# Mutating a minibinder against CheY

The binder covered a largely hydrophobic patch on the chemotaxis protein CheY from Rhodospirillales, formed by two helices and their adjoining loops. All structures and binding outcomes here were computed by a prediction model rather than measured.

Target sequence: MNVLIVEDNINFRRLLRTILTSIHVHDVMESEDGESALDLLRTYPADLVLLDWKMEPMDGLAFMHRLRQGPDSPNPTVPVIMVSGYTDAALIAQARDVGVNEFLAKPISAKSLMTRVIAVIDSPRPFVKSGRYYGPDRRRKQVPLKESERRNRS

Starting binder, 66 residues: SITIEDFLRVLKKLIELFDLSEETKRKAREAIKRLEEADPGDPDYPEIVSELERIFNEVIAEILSN

Modelled complex:
């Protein structure tokens, strides 16, 4: 399992790496911005990308557009968890429209982060192409009811 | 899936590797010990788990605040 962390905050990168290695994900690469991340993806066979929405010079949504729809994308189908300080439904819908697999709101709880990472690893959505959309299948996504009653869906 | 053991392992690593206040480390170690010694059938077990989760979130908040 190869994970790329795209995050400009060093403490958050260290936190994410520590959580991943504690759940036995040992192949982890880091990048501080979207442009460097795209370059790294040309040689690093990432199975998962953890992406901070708010970055400079390239924000997370601009990164996703280049990743999913750019002609030179090195890994257009890689699963992405987007991390954002915003919980606005319009932002969440926009993130899904550009092909984000899961959304994680700040402030980060340990439970929410681990839940999202494991969900993407255990139950990857098949990719679909519909009109201009190229990304994970959105038709079957289900929000967990609560942590103790979470169910897997196939 | 996430187990209580996974949760404990992560929290233990966070307090080992990050520069946290001694008060936060003490609270985390106490919450860990309390959960490890608890019987899941104990009437207080849900509160013990909730306390661990609260402390875990405090640890994360401190890490992200520097």
């Amino acid at each position: 399992m190869n994970v790329l962390i795209v995050e400009d905050n060093i403490n958050f990168r260290r936190l994410l790496r520590t959580i991943l290695t504690s759940i036995h994900v040992h192949d982890v690469m880091e990048s501080e911005d979207g442009e460097s991340a795209l370059d790294l993806l040309r040689t690093y066979p990432a199975d998962l990308v953890l992406l901070d929405w708010k970055m400079e010079p390239m924000d997370g949504l601009a990164f996703m557009h280049r990743l999913r729809q750019g002609p030179d994308s090195p890994n257009p189908t890689v699963p992405v968890i987007m991390v954002s300080g915003y919980t606005d439904a319009a932002l969440i819908a926009q993130a899904r429209d550009v092909g984000v697999n899961e959304f994680l709101a700040k402030p980060i709880s340990a439970k929410s982060l681990m839940t999202r990472v494991i969900a993407v690893i255990d139950s990857p959505r098949p990719f679909v192409k519909s009109g201009r959309y190229y990304g994970p299948d959105r038709r079957r996504k289900q929000v967990p009811l609560k942590e103790s009653e979470r169910r897997n869906r196939s | 899936s996430i187990t209580i053991e996974d949760f404990l392992r992560v929290l233990k690593k966070l307090i080992e590797l990050f520069d946290l206040s001694e008060e936060t480390k003490r609270k985390a170690r106490e919450a860990i010990k309390r959960l490890e010694e608890a019987d899941p059938g104990d009437p207080d077990y849900p509160e013990i788990v909730s306390e661990l989760e609260r402390i875990f979130n405090e640890v994360i908040a401190e890490i992200l605040s520097n």

The binder met this surface mainly through its first and third helices. Each mutant was built on, and compared with, the best design so far, called the baseline.

## Glu53→Met/Ile60→Tyr

In the binder's third helix, Glu53 grazed target Lys111, and Ile60 rested against target Leu15 and Ala110. With both mutations in place, the binder appeared to underperform the baseline by a wide margin. It had no reliable predicted placement. Tyrosine may have been too bulky, but the mutations could not be judged separately.

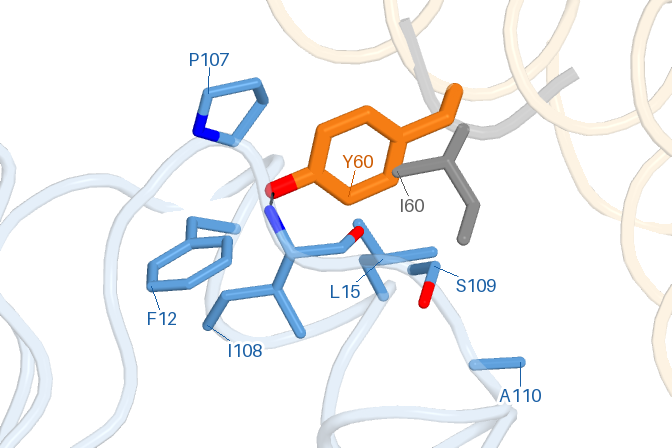
Ile60→Tyr near target Phe12, Leu15, Ile108 and Ala110, with the old side chain gray, the new one orange and target residues blue. Here and below, any dashes link polar atoms that lie close in one sampled model; the text counts only contacts that most of the models share.

## Arg9→Val

Arg9, in the binder's first helix, hydrogen-bonded to the backbone of target Ser22. The mutant's predicted affinity stayed about level with the baseline, so Arg9 remained. Valine only brushed Ser22, suggesting that the hydrogen bond contributed little.

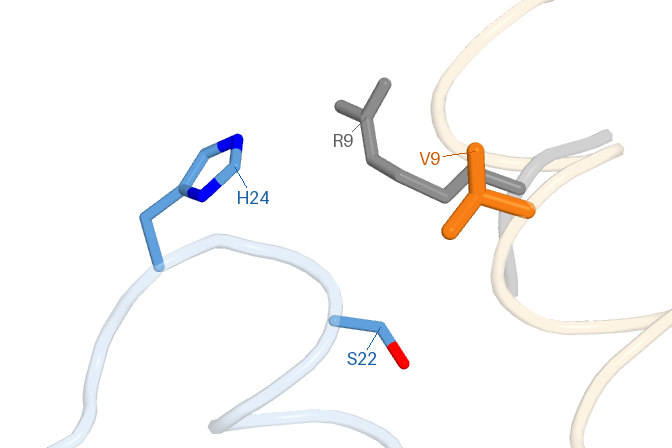
Arg9→Val beside target Ser22 and His24.

## Val10→Ala

The binder's first-helix Val10 lay against target Ile19, Ser22 and Met114. Given alanine, the binder was expected to bind better, and this mutant became the baseline. Ala10 made only faint contact with Ser22 and Met114. Reduced contact did not explain the gain, though a smaller side chain may have eased crowding, and alanine favors helices.

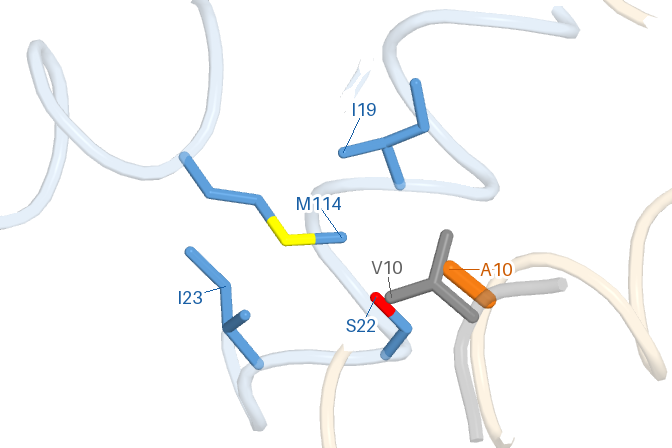
Val10→Ala among target Ile19, Ser22, Ile23 and Met114.

## Ile2→Asn

Ile2, in the binder's N-terminal loop, touched target Met114 and Ile118. With asparagine, the model suggested less avid binding, and the mutation was dropped. Asn2 held no lasting contact with the target, probably because a polar amide was a poor partner for those hydrophobic side chains.

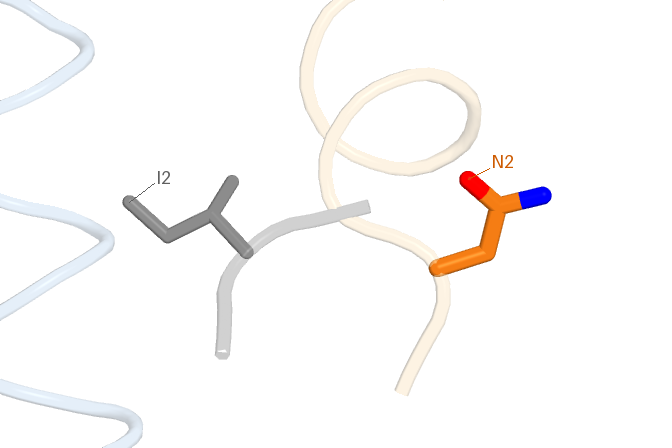
Ile2→Asn, with the old binder laid onto the new pose and no target residue near enough to draw.

## Glu53→Ala

Binder Glu53 had only a glancing contact with target Lys111. Alanine here sent predicted binding down against the baseline, which was kept. Ala53 made no persistent target contact, although binder Ile60 gained one with target Ile108. The loss may have reflected a missing attraction between glutamate and lysine, which can act without close packing.

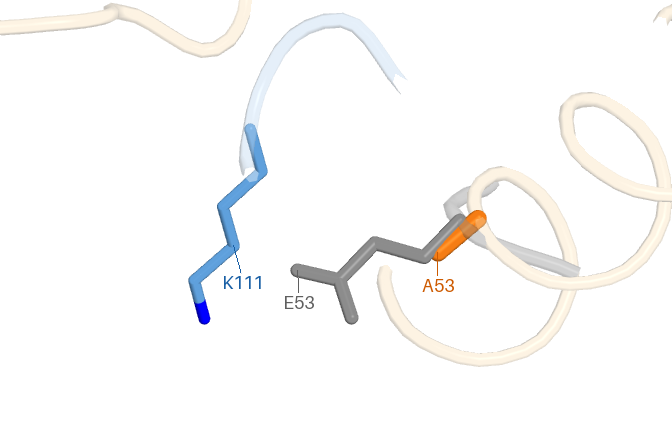
Glu53→Ala near target Lys111.

## Lys13→Pro/Phe18→His

The binder's first-helix Lys13 touched target Thr18 and hydrogen-bonded to Thr21, while Phe18, in the following loop, lay against target Arg14 and Leu15. With this pair in place, the binder appeared to fall short of the baseline. Pro13 kept Thr18 but lost the hydrogen bond, and His18 kept only Arg14. Proline could have strained the helix, and histidine offered less hydrophobic cover for Leu15; either might have been responsible.

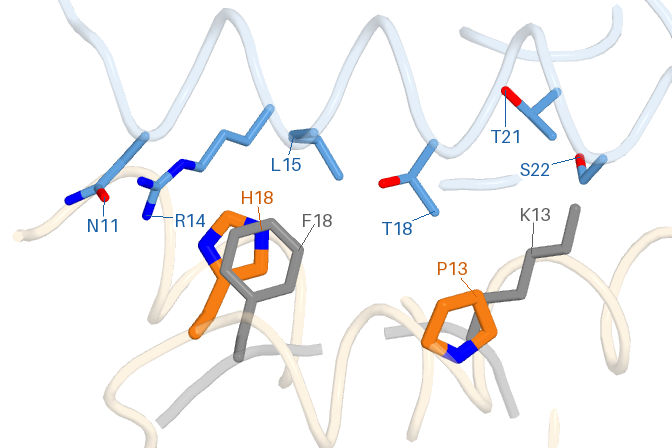
Lys13→Pro/Phe18→His beside target Arg14, Leu15, Thr18 and Thr21.

## Asp6→Met

Asp6, in the binder's first helix, sat against target Ile23. Computed affinity improved over the baseline, and the mutation was carried forward alongside Ala10. Met6 touched the same Ile23, so the likely benefit was chemical: a flexible nonpolar chain replaced a carboxylate that was costly to strip of water beside a hydrophobic residue.

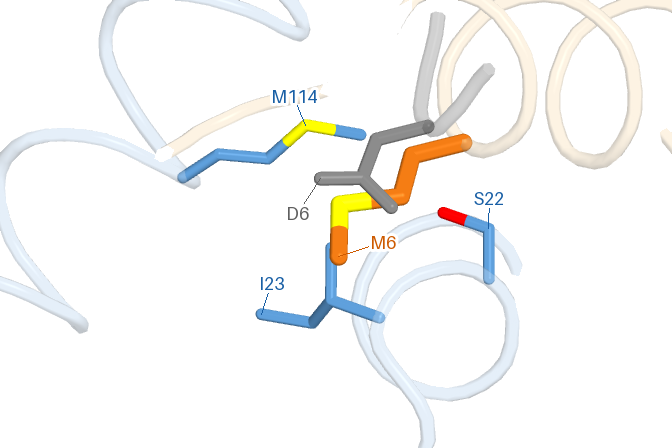
Asp6→Met near target Ser22, Ile23 and Met114.

## Met6→Leu/Ile60→Met

Binder Met6 contacted target Ile23, and binder Ile60 contacted target Leu15 and Ser109. Given these mutations, the binder was expected to bind worse, and neither was kept. Leu6 still met Ile23, while Met60 spread across Leu15, Ile19, Ile108, Ser109 and Ala110. The wider contact did not account for the decline. Met60 may have crowded the interface, or branched leucine may have fitted less well at position 6.

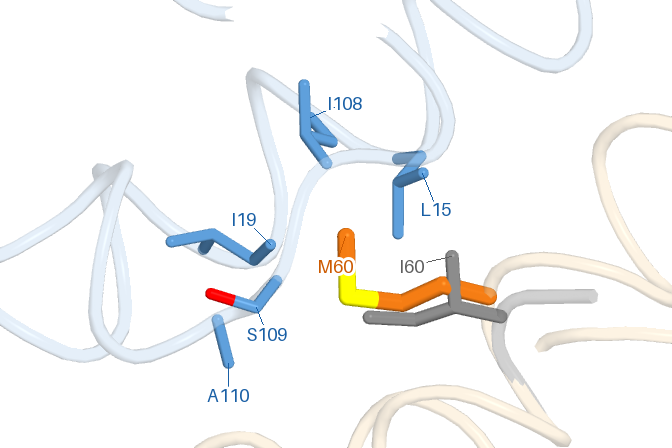
Ile60→Met among target Leu15, Ile19, Ile108, Ser109 and Ala110.

## Phe7→Tyr/Ile63→Glu

The binder's first-helix Phe7 leaned on target Ala110 and Lys111, and its third-helix Ile63 on target Leu15. The model suggested far less avid binding than the baseline. It could not dock the mutant with any certainty. A charge beside hydrophobic Leu15 was a plausible cause, though the added tyrosine hydroxyl could not be ruled out.

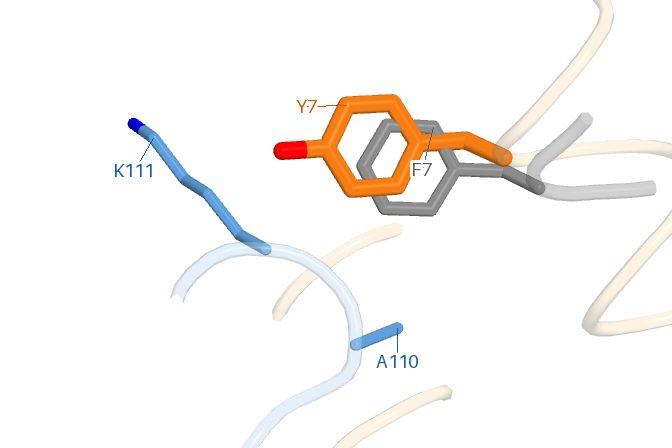
Phe7→Tyr near target Ala110 and Lys111.

## Leu14→Met/Phe56→Glu

Leu14, in the binder's first helix, touched target Leu15 and Thr18, while Phe56, in its third, touched target Ala110. Predicted binding went up against the baseline, and both mutations were adopted. Met14 kept Leu15 and traded Thr18 for Ile19, Glu56 still met Ala110, and binder Phe18 picked up Thr18. Methionine may have fitted the hydrophobic patch better, and glutamate may have suited the start of the target helix near Lys111, but neither was tested alone.

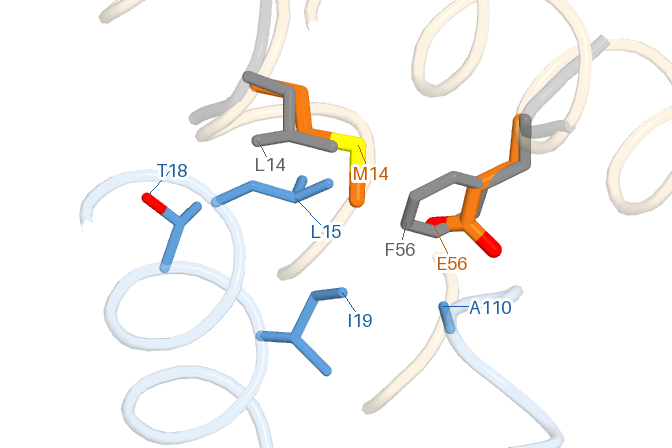
Leu14→Met/Phe56→Glu near target Leu15, Thr18, Ile19 and Ala110.

## Ile2→Val/Ile60→Val

Binder Ile2 lay against target Met114 and Thr115, and binder Ile60 against target Leu15, Ser109 and Ala110. With both valines in place, the binder appeared to match the baseline, which stayed unchanged. Val2 preserved its partners, whereas Val60 kept only Leu15. Binder Glu56 shifted to touch target Ser109 and hydrogen-bond to the Ala110 backbone. Smaller branched hydrophobes seemed sufficient at both positions.

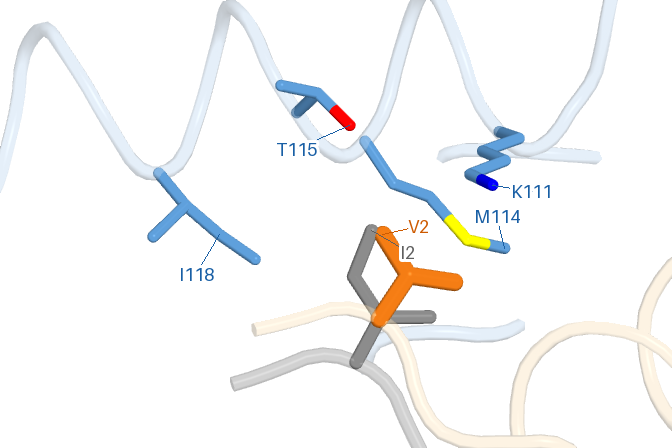
Ile2→Val beside target Lys111, Met114, Thr115 and Ile118.

## Ile2→Val/Phe7→Trp

Binder Ile2 again started against target Met114 and Thr115, with binder Phe7 against target Ala110, Lys111 and Met114. Computed affinity rose above the baseline, and this mutant replaced it. Val2 added Lys111 to its partners, while Trp7 only skimmed Ala110 and Met114. Binder Lys13 gained target Ser22, and Glu56 again touched Ser109 and bonded to the Ala110 backbone. Those Glu56 contacts had also appeared without a gain, and tryptophan touched little, so the cause remained unclear.

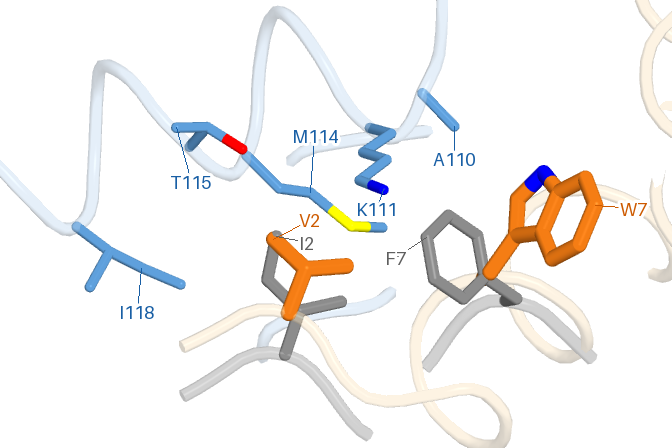
Ile2→Val/Phe7→Trp near target Ala110, Lys111, Met114, Thr115 and Ile118.

## Val2→Glu/Ile63→Phe

Binder Val2 contacted target Lys111, Met114 and Thr115. Binder Ile63 touched target Leu15 and made a backbone hydrogen bond to Asn11. Given these mutations, the binder was expected to bind worse, and both were discarded. Glu2 lost stable contact, as asparagine had. Phe63 kept the hydrogen bond but left Leu15 for Asn11 and Arg14, and binder Phe18 lost Arg14. Lost hydrophobic packing at either position could have explained the drop.

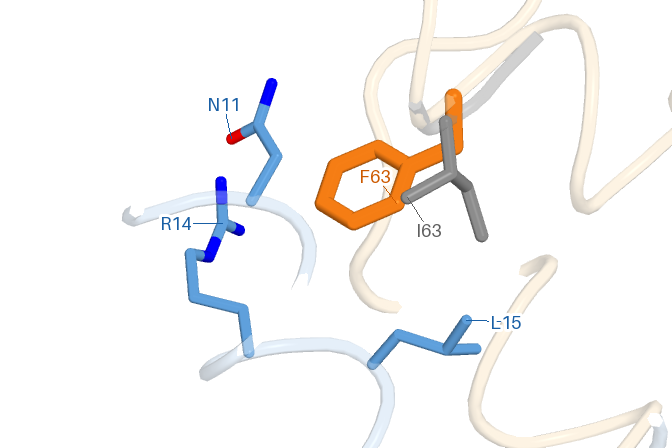
Ile63→Phe beside target Asn11, Arg14 and Leu15.

## Lys13→Leu/Glu47→Arg

Binder Lys13 touched target Ser22, while third-helix Glu47 had no regular target partner. The model suggested binding much as before, so the baseline stood. Leu13 met Thr21 and Ser22, and Arg47 stayed clear of the target. Position 13 apparently did not need its charge.

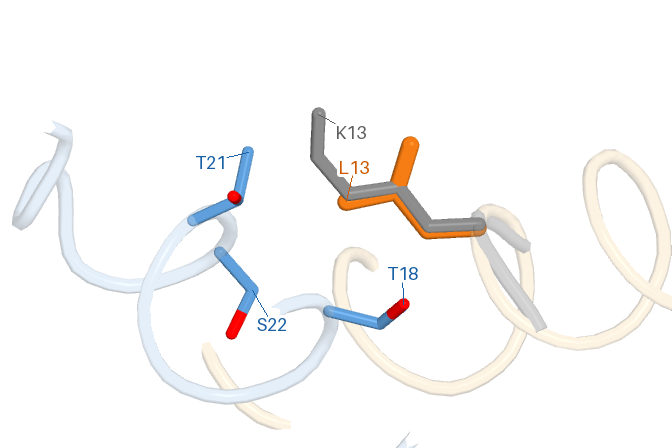
Lys13→Leu near target Thr18, Thr21 and Ser22.

## Lys13→His/Asn66→His

Binder Lys13 rested on target Ser22, and the C-terminal Asn66 grazed target Asn11. The histidines left predicted binding roughly flat and were not kept. His13 touched Thr18 and hydrogen-bonded to Ser22, while His66 still only brushed Asn11. A hydrogen bond at this polar edge probably did little more than replace one with water.

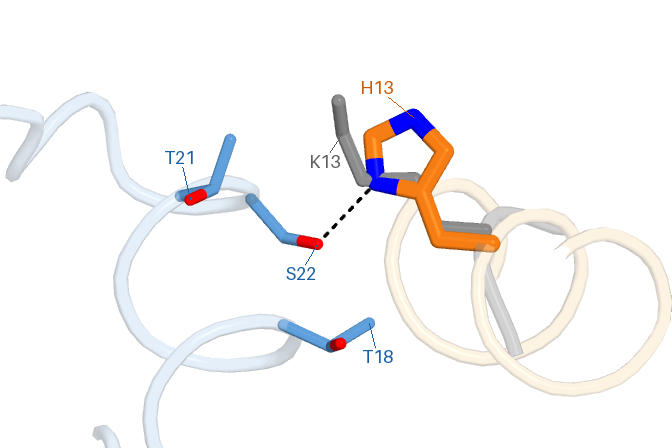
Lys13→His near target Thr18, Thr21 and Ser22.

## Glu56→Asp

Binder Glu56 touched target Ser109 and hydrogen-bonded to the Ala110 backbone. With aspartate in place, the binder appeared about equal to the baseline, so glutamate stayed. Asp56 lay against Ser109 and Ala110 and bonded to the backbones of Ala110 and Lys111. Backbone NH groups at the start of a helix lack partners within it, and either carboxylate could probably cap them.

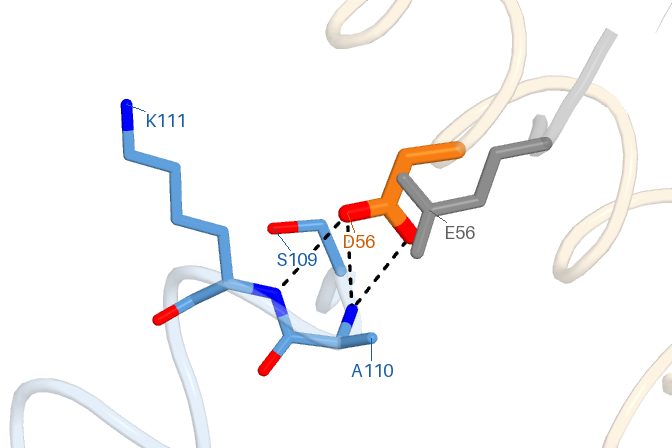
Glu56→Asp beside target Ser109, Ala110 and Lys111.

## Phe18→Tyr/Leu64→Phe

Binder Phe18 covered target Arg14, Leu15 and Thr18, and third-helix Leu64 touched target Asn11, Phe12 and Leu15. Predicted affinity fell far below the baseline, and the pair was dropped. Tyr18 hydrogen-bonded to the backbones of Asn11 and Leu15 and touched those residues and Arg14, but left Thr18. Phe64 kept Phe12 and Leu15, while binder Ile63 lost Leu15. The larger side chains may have disrupted packing around Leu15, though neither could be singled out.

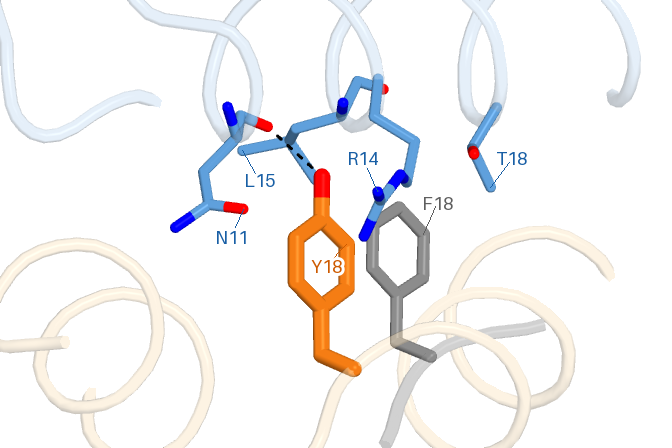
Phe18→Tyr among target Asn11, Arg14, Leu15 and Thr18.

## What the predictions favored

The best design carried Ile2→Val/Asp6→Met/Phe7→Trp/Val10→Ala/Leu14→Met/Phe56→Glu. It was predicted to bind far better than the starting binder, with a confidently modelled interface.

Final binder: SVTIEMWLRALKKMIELFDLSEETKRKAREAIKRLEEADPGDPDYPEIVSELERIENEVIAEILSN

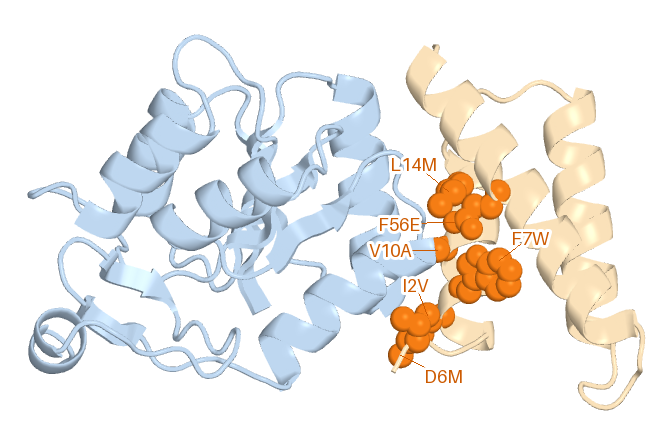
The final complex, with the target pale blue, the binder pale orange and side chains that differ from the start as orange spheres.

The predictions favored close hydrophobic packing around target Leu15, supplied by binder Met14, Phe18, Ile60, Ile63 and Leu64, with Met14 also reaching Ile19 and Leu64 reaching Phe12. The backbones of binder Leu17 and Ile63 added hydrogen bonds to target Arg14 and Asn11. Against target Ile23 and Met114, the model preferred methionine at binder position 6 and a branched hydrophobe at 2. It favored a small alanine at 10, and tryptophan at 7 when paired with Val2.

Acidic binder residues seemed to suit the region of target Ser109 to Lys111: glutamate or aspartate at 56, and glutamate at 53. Binder positions 9 and 13 tolerated the substitutions tried, apart from a mutant containing Pro13.

The predictions argued against polar residues at binder position 2. They also disfavored larger or more polar replacements at 18, 60, 63 and 64, although that evidence came only from paired mutations. Added contacts and hydrogen bonds were no guarantee of better predicted binding.